Mutating an antibody Fv against a polyketide cyclase

The target is a polyketide cyclase from Mycobacteriaceae: MRLTTAFFANRAEVVDDMLNVQGGFWVSTTVDPDAEFFMCDAVVLCECVPEDIGREYTLVIDGEGPTGLRLPAISHTFTVSGPSQFMCLPATALPIERGGGFHRYRFRIDGQHELVDVRLAVRLSFS

The starting Fv, with its heavy chain (HC) and light chain (LC) each numbered sequentially, is: VH: QVQLVQSGAEVKKPGASVKVSCKASGYTFTQYDIHWVRQAPGQGLEWMGYIQPQTGGTKYNEKFKGKATMTSDTSASTAYMELSSLRSDDTAVYYCARQGLYTYAFGYWGQGTTVTVSS VL: DIVMTQSPSTLSASVGDRVTITCKASQSIDDELAWYQQKPGKAPKLLISDATKLQSGVPSRFSGSGSGTEFTLTISSLQPDDFATYFCQQDFTLSYTFGQGTKLEIK

The two are predicted to dock like this:
């Protein structure tokens, strides 16, 4: 199995075996000045081989804040059903380093070396 | 400063259950997972699993699925681990632990809780 | 699960000696390895993270090296306070695993 694509979206869902995305591929997000996380839908695509079908895998998303702070990981366990697998993780809270800045989120399959980096500018909303 | 303070030693009979607590202070409890680590007498360290206080999500070492149940109470900044159907080979010191700031390795540890199971 | 194998299981040494403890992983874990020191009746203490990164307050006589499947902890000149049990641990996967430990004893 190989992780090929990951991104954040406002909303993502699978409808009739197709991916519907509203407001995808974020390069930035805006949070309150004292926020500890942001909310997203996360989207992931894996390319699978026949040997993967019926097997369980765990998606891991972890992050690094602008100072190098290591943010706690989140995980999602899934079973492969076909040669291409996409997942929508709705209403996902991802931790941030307080104060915002440039963050790096690593999407990987637990136990594999390959990953997809999603970089995100976390901006503060003053209102 | 970060502190993890565990509940006191427990002596139990086979078949009973025990609930160990781990009270966190010096940081925002929901920002970090709490891990549990077992050490049987004269033995090494064995990772048991974790609880994510933010979500209530857990991951267990397969060895302890059905044996251990990990929970938390965010209003009390406290994590719990319950061991069910105790046997004599559950006798061990049980630690809670948290990652460091710049590493997923365990930079912070509770003092340990000794659980003794004897007939 | 990734199996972590330490060697030796027990090491006898004298104050002033240079000692090396080895940890082998059953698969590559890149540099995702930690070393802990544990004294009797105490919780483990993190010495080294990411194979080589010395933790704050840990004496510079401790060092770590390696990547992939083979890692070492070196104490360049043993002090009396260093007689303890040492554990390696991988944090490459969510299913963390420890080595079985190396007991460092006074010769």
């Amino acid at each position: 199995m190989r992780l090929t694509t990951a991104f954040f979206a406002n909303r993502a869902e699978v409808v009739d075996d197709m991916l519907n995305v509203q407001g995808g591929f974020w390069v930035s997000t805006t949070v309150d000045p004292d926020a500890e996380f942001f909310m997203c839908d996360a989207v992931v695509l894996c390319e699978c081989v026949p040997e993967d079908i019926g097997r369980e895998y765990t998606l891991v998303i972890d992050g690094e804040g602008p100072t190098g702070l290591r943010l706690p990981a989140i995980s999602h366990t899934f079973t492969v059903s076909g040669p291409s697998q996409f997942m929508c993780l709705p209403a996902t809270a991802l931790p941030i380093e307080r104060g915002g800045g440039f963050h790096r989120y690593r999407f990987r399959i637990d136990g594999q070396h390959e990953l997809v980096d999603v970089r995100l500018a976390v901006r503060l909303s003053f209102s | 400063q970060v502190q993890l303070v565990q509940s006191g030693a427990e002596v139990k009979k086979p078949g009973a259950s025990v609930k160990v607590s781990c009270k966190a202070s010096g940081y925002t409890f929901t920002q970090y997972d709490i891990h549990w680590v077992r050490q049987a007498p004269g033995q090494g360290l064995e990772w048991m699993g974790y609880i994510q206080p933010q979500t209530g999500g857990t991951k267990y070492n397969e060895k302890f699925k059905g044996k251990a149940t990990m929970t938390s109470d965010t209003s009390a900044s406290t994590a719990y681990m319950e061991l069910s159907s105790l046997r004599s080979d559950d006798t061990a010191v049980y630690y809670c632990a948290r990652q460091g700031l710049y590493t997923y390795a365990f930079g912070y540890w509770g003092q340990g809780t000794t659980v003794t199971v004897s007939s | 699960d990734i199996v972590m194998t330490q060697s030796p299981s027990t090491l006898s040494a004298s104050v002033g000696d240079r000692v090396t403890i080895t940890c082998k992983a059953s698969q590559s874990i890149d540099d995702e390895l930690a070393w802990y020191q544990q004294k009797p009746g105490k919780a483990p203490k993190l010495l080294i993270s990411d194979a080589t990164k010395l933790q704050s307050g840990v004496p510079s006589r401790f060092s770590g090296s390696g990547s992939g499947t083979e890692f070492t902890l070196t104490i360049s000149s043993l002090q009396p306070d260093d007689f303890a049990t040492y554990f390696c641990q991988q944090d490459f996967t969510l299913s963390y695993t420890f080595g079985q430990g190396t007991k460092l004893e006074i010769k």

All structures and binding outcomes described here are computed predictions, not measurements.

The first mutant, LC L94W, scores far below the starting Fv, which serves as the template until a mutant outscores it. In CDR-L3, LC L94 rests against target V60 and D110, and its backbone hydrogen-bonds to D110. With tryptophan, the model cannot settle on a reliable pose, which suggests that the large ring does not fit.

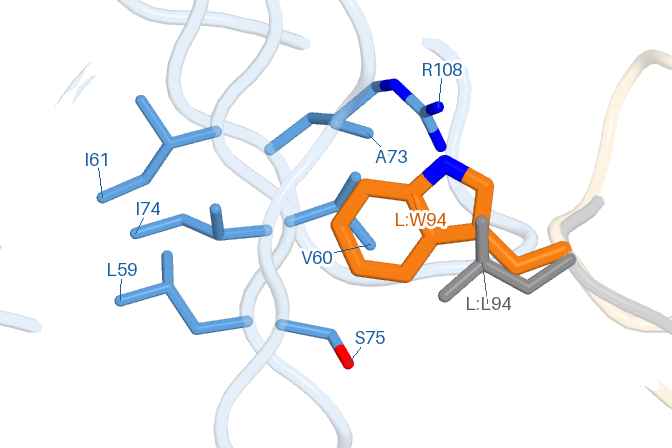
LC L94W is overlaid on the template's pose near target V60, A73 and S75, with the old side chain gray, the new one orange and target residues blue. Only one of the repeated predictions is pictured each time, with dashes for its possible hydrogen bonds; the text counts only contacts that most of the models share.

LC L94F is strongly disfavored by the calculation. Phenylalanine keeps the backbone hydrogen bond and the contact with target V60, but lies against target A73 instead of D110. Contacts gained elsewhere, including a salt bridge from HC K59 to target D110, do not compensate. Both aromatic mutants point to a size limit here.

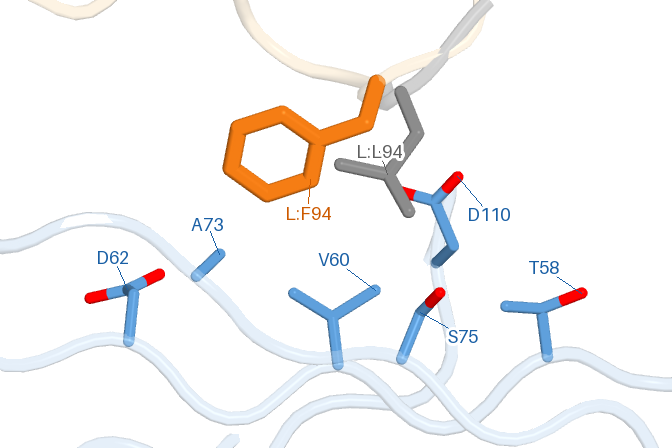
LC L94F is shown with target V60, A73 and D110.

HC Y104R scores about level with the template, so tyrosine stays. This CDR-H3 tyrosine lies against target D62, R70 and L71 and hydrogen-bonds to the L71 backbone. Arginine gives up the L71 contacts and forms a salt bridge with D62, but also brings its positive charge close to R70. The gain and the costs plausibly cancel.

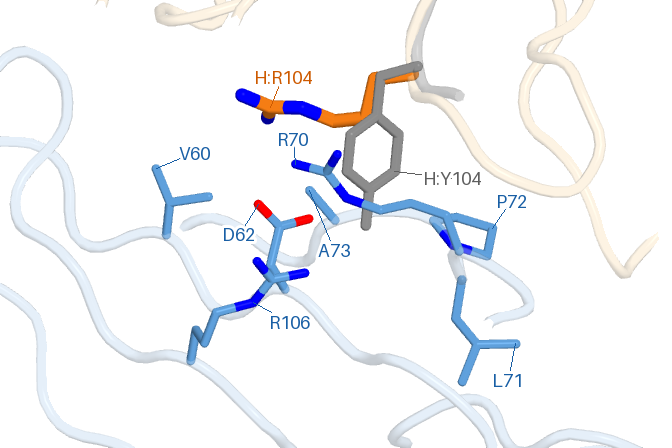
HC Y104R is shown with target D62, R70 and L71.

By the model, LC T93E is less likely to bind than the template. The CDR-L3 threonine only grazes target D110 and G111. Glutamate puts a negative charge beside that of D110, so repulsion may contribute, as may the longer side chain.

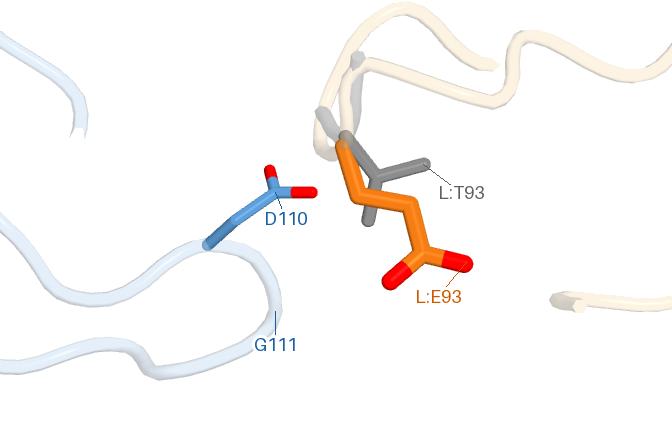
LC T93E is shown beside target D110 and G111.

The calculation favors HC Q31L, which becomes the template. In CDR-H1, glutamine and leucine both sit against target E36, but in the mutant, nearby HC T28 also contacts E36 and hydrogen-bonds to it. The benefit may therefore come from how the loop settles against the target.

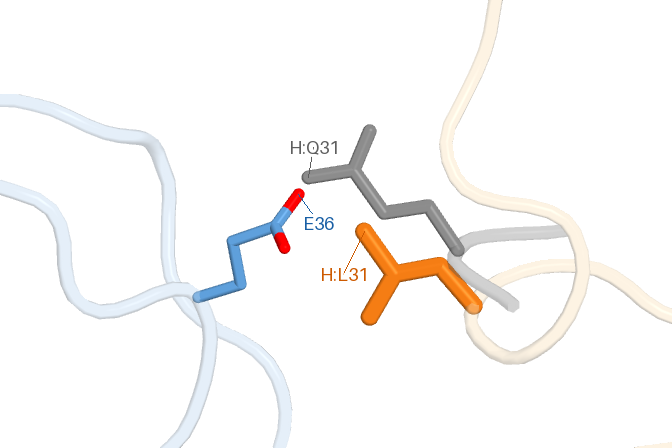
HC Q31L is shown with target E36.

LC T93R falls far below the new template. Where threonine brushes target D110 and G111, arginine might be expected to pair with the aspartate, yet no dependable pose emerges. A nearby opposite charge does not guarantee a salt bridge.

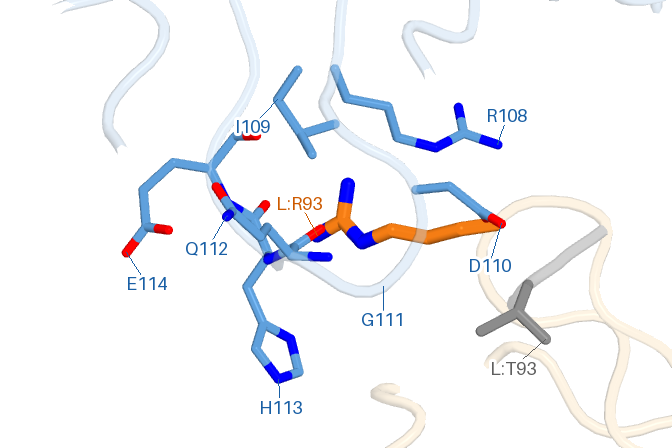
LC T93R is overlaid on the template's pose near target R108, D110 and G111.

LC L94T is neither favored nor disfavored, and leucine is retained. Threonine preserves the contacts with target V60 and D110, including the backbone hydrogen bond. It adds a side-chain hydrogen bond to D110, which also gains a salt bridge from HC K59. A compact residue seems to suffice, and the new polar contacts may only repay the cost of shedding water.

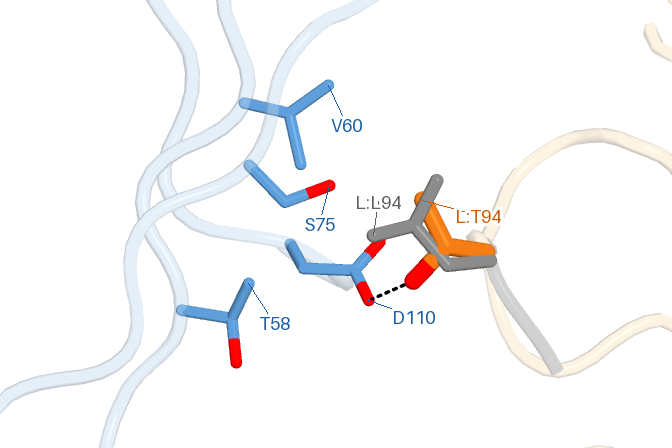
LC L94T is shown with target T58, V60, S75 and D110.

The model rates LC F92H much less likely to bind. The CDR-L3 phenylalanine lies against G111 and H113 in a target loop. Histidine, smaller and more polar, loses that packing and only skims target R108 and D110. The position may need a hydrophobic side chain.

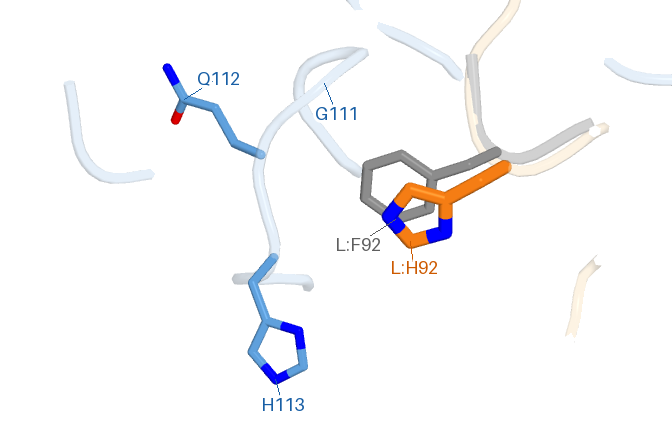
LC F92H is shown with target G111, Q112 and H113.

LC T93K is heavily disfavored by the calculation. As with arginine, threonine's light touch on target D110 and G111 gives way to a complex the model cannot place with confidence. Long side chains of either charge score below threonine here, suggesting that the position suits something small and neutral.

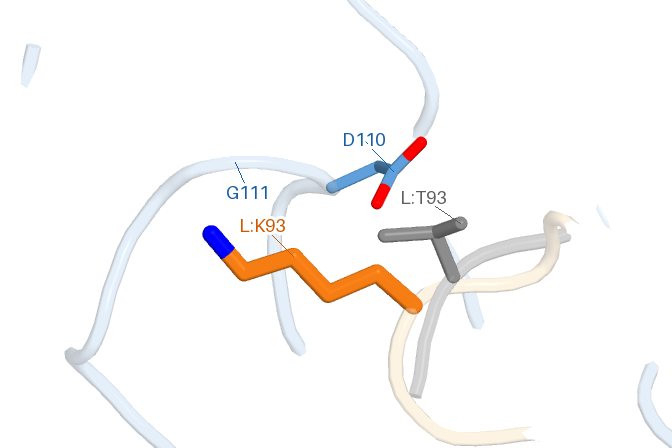
LC T93K is shown beside target D110 and G111.

HC T30F scores far above the template and is carried forward with HC Q31L. Threonine at this CDR-H1 position has no steady target contact, whereas phenylalanine reaches F37 and A93 on the target's strands. Covering this nonpolar patch with an aromatic ring is a likely source of the gain.

The surrounding contacts shift too. HC L31 moves from target E36 to F37, and HC T28 loses its packing against E36. In CDR-H2, HC Y50 gains a hydrogen bond to target S75, and HC Q52 meets target I74.

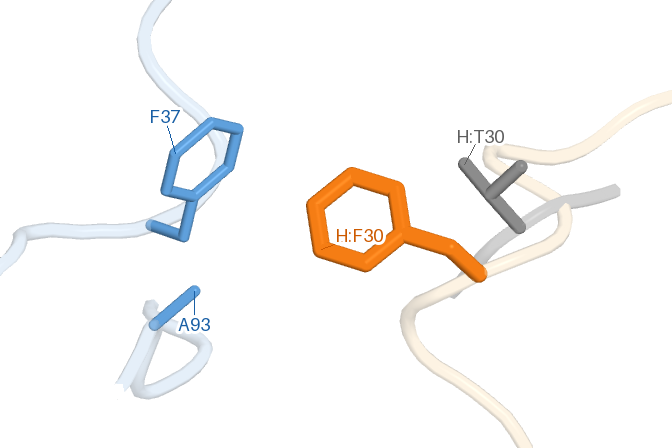
HC T30F is shown with target F37 and A93.

With HC Q54I, predicted binding is essentially unchanged, and the template stands. The CDR-H2 glutamine contacts target I74 and A93 and hydrogen-bonds to the A93 backbone. Isoleucine cannot make that bond and hardly reaches A93. Other contacts lapse, including that of HC F30 with target A93, while HC L31 regains target E36. The contacts do not explain why these losses cost so little.

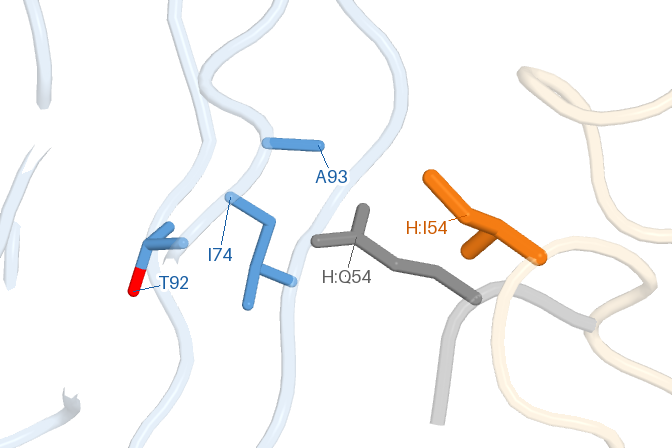
HC Q54I is shown with target I74, T92 and A93.

HC Y102F roughly ties with the template and is not kept. Either ring at this CDR-H3 position rests on target G68 and L69, so the tyrosine hydroxyl appears dispensable.

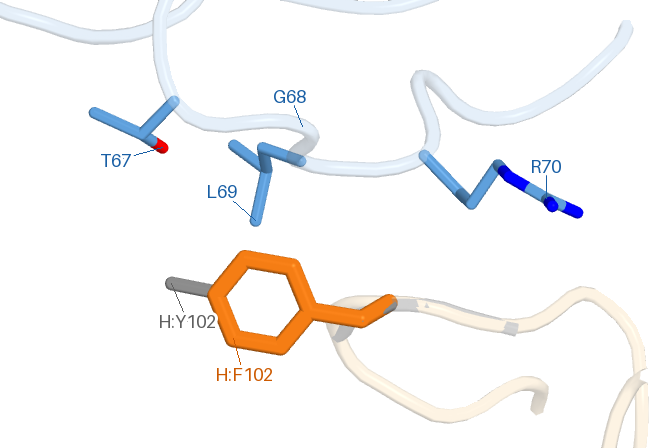
HC Y102F is shown with target T67, G68, L69 and R70.

HC D33L is more likely to bind, by the model, and joins the template. Both side chains at this CDR-H1 position make only glancing contact with target A73, so direct packing does not explain the result. One possibility is that leucine avoids the cost of partly burying an unpaired charge.

Elsewhere, HC Y50 settles against target S75, HC K59 forms a salt bridge with target D110, and the LC F92 backbone hydrogen-bonds to target R108. In exchange, HC Q52, HC Q99 and LC L94 lose their packing against target I74, P72 and D110, respectively.

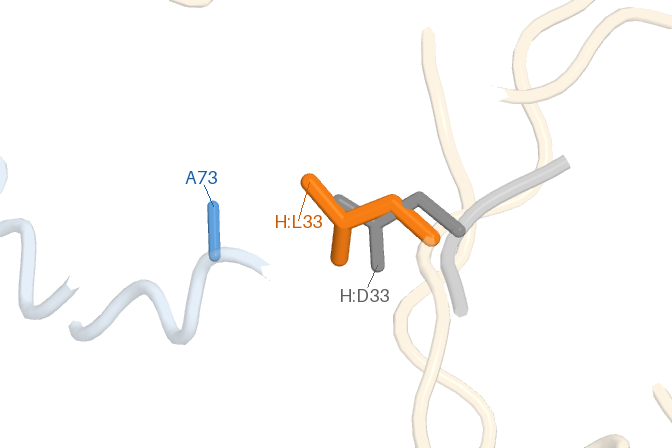
HC D33L is shown near target A73.

The calculation is indifferent to LC F92L, so phenylalanine remains. Leucine loses the packing against target G111 and H113 and the backbone hydrogen bond to target R108, leaving faint contact with R108 and D110. Histidine loses the same packing on an earlier template and scores far below it, so that loss alone cannot explain both outcomes. Hydrophobic character may matter more than the ring.

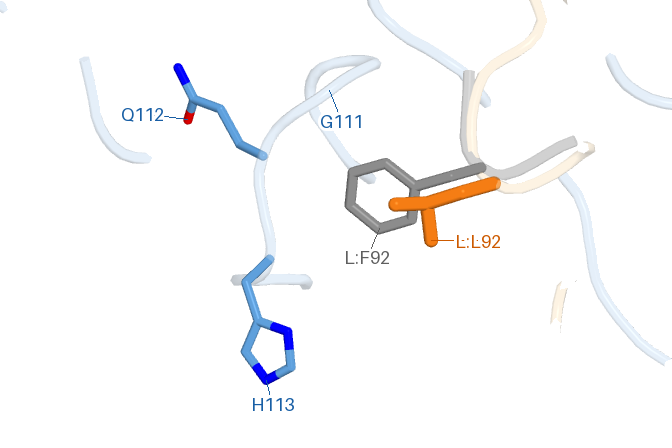
LC F92L is shown with target G111, Q112 and H113.

HC K59L scores on a par with the template and is not adopted. The CDR-H2 lysine makes a hydrogen bond to target T58 and a salt bridge with target D110, while leucine merely brushes T58. These polar contacts seem to add little overall, perhaps because water competes for them.

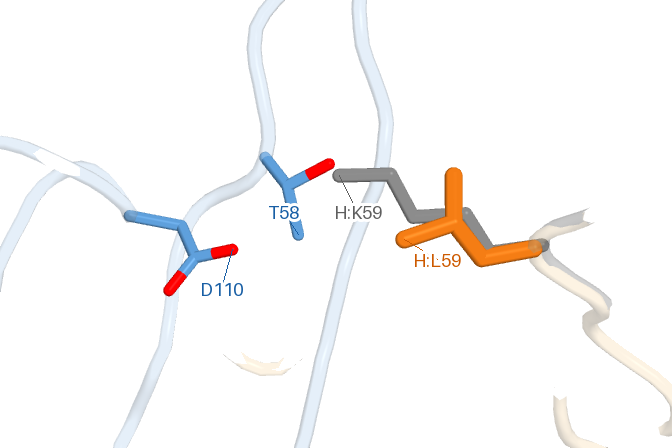
HC K59L is shown with target T58 and D110.

The best design overall carries HC T30F/Q31L/D33L and an unchanged LC. It scores far above the starting Fv, and its interface is predicted with confidence.

Its sequence is: VH: QVQLVQSGAEVKKPGASVKVSCKASGYTFFLYLIHWVRQAPGQGLEWMGYIQPQTGGTKYNEKFKGKATMTSDTSASTAYMELSSLRSDDTAVYYCARQGLYTYAFGYWGQGTTVTVSS VL: DIVMTQSPSTLSASVGDRVTITCKASQSIDDELAWYQQKPGKAPKLLISDATKLQSGVPSRFSGSGSGTEFTLTISSLQPDDFATYFCQQDFTLSYTFGQGTKLEIK

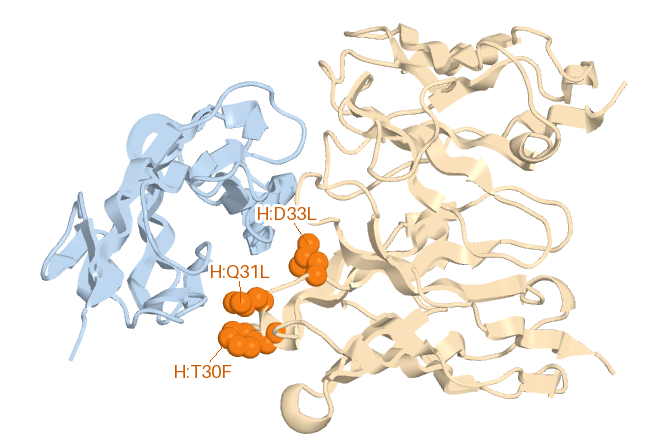
The final complex is shown with the target pale blue, the Fv pale orange and the side chains of HC T30F/Q31L/D33L as orange spheres.

Against this target, the predictions favor a more hydrophobic CDR-H1: phenylalanine at HC 30 to cover target F37 and A93, leucine at HC 31 beside it, and leucine over aspartate at HC 33. CDR-H3 holds the target loop from G68 to L71 through packing and hydrogen bonds to its backbone, using HC Q99, L101, Y102 and Y104. Of these, HC 102 accepts phenylalanine and HC 104 accepts arginine. HC Q99 and L101 are untested, as is the salt bridge from LC D50 to target R70.

In CDR-L3, near target V60 and the loop from D110 to H113, the predictions favor a hydrophobic residue at LC 92, the small, neutral threonine at LC 93, and leucine or threonine at LC 94. They argue against histidine at LC 92, long charged side chains at LC 93 and bulky aromatics at LC 94. Hydrophobic replacements at HC 54 and HC 59 are tolerated but bring no predicted gain.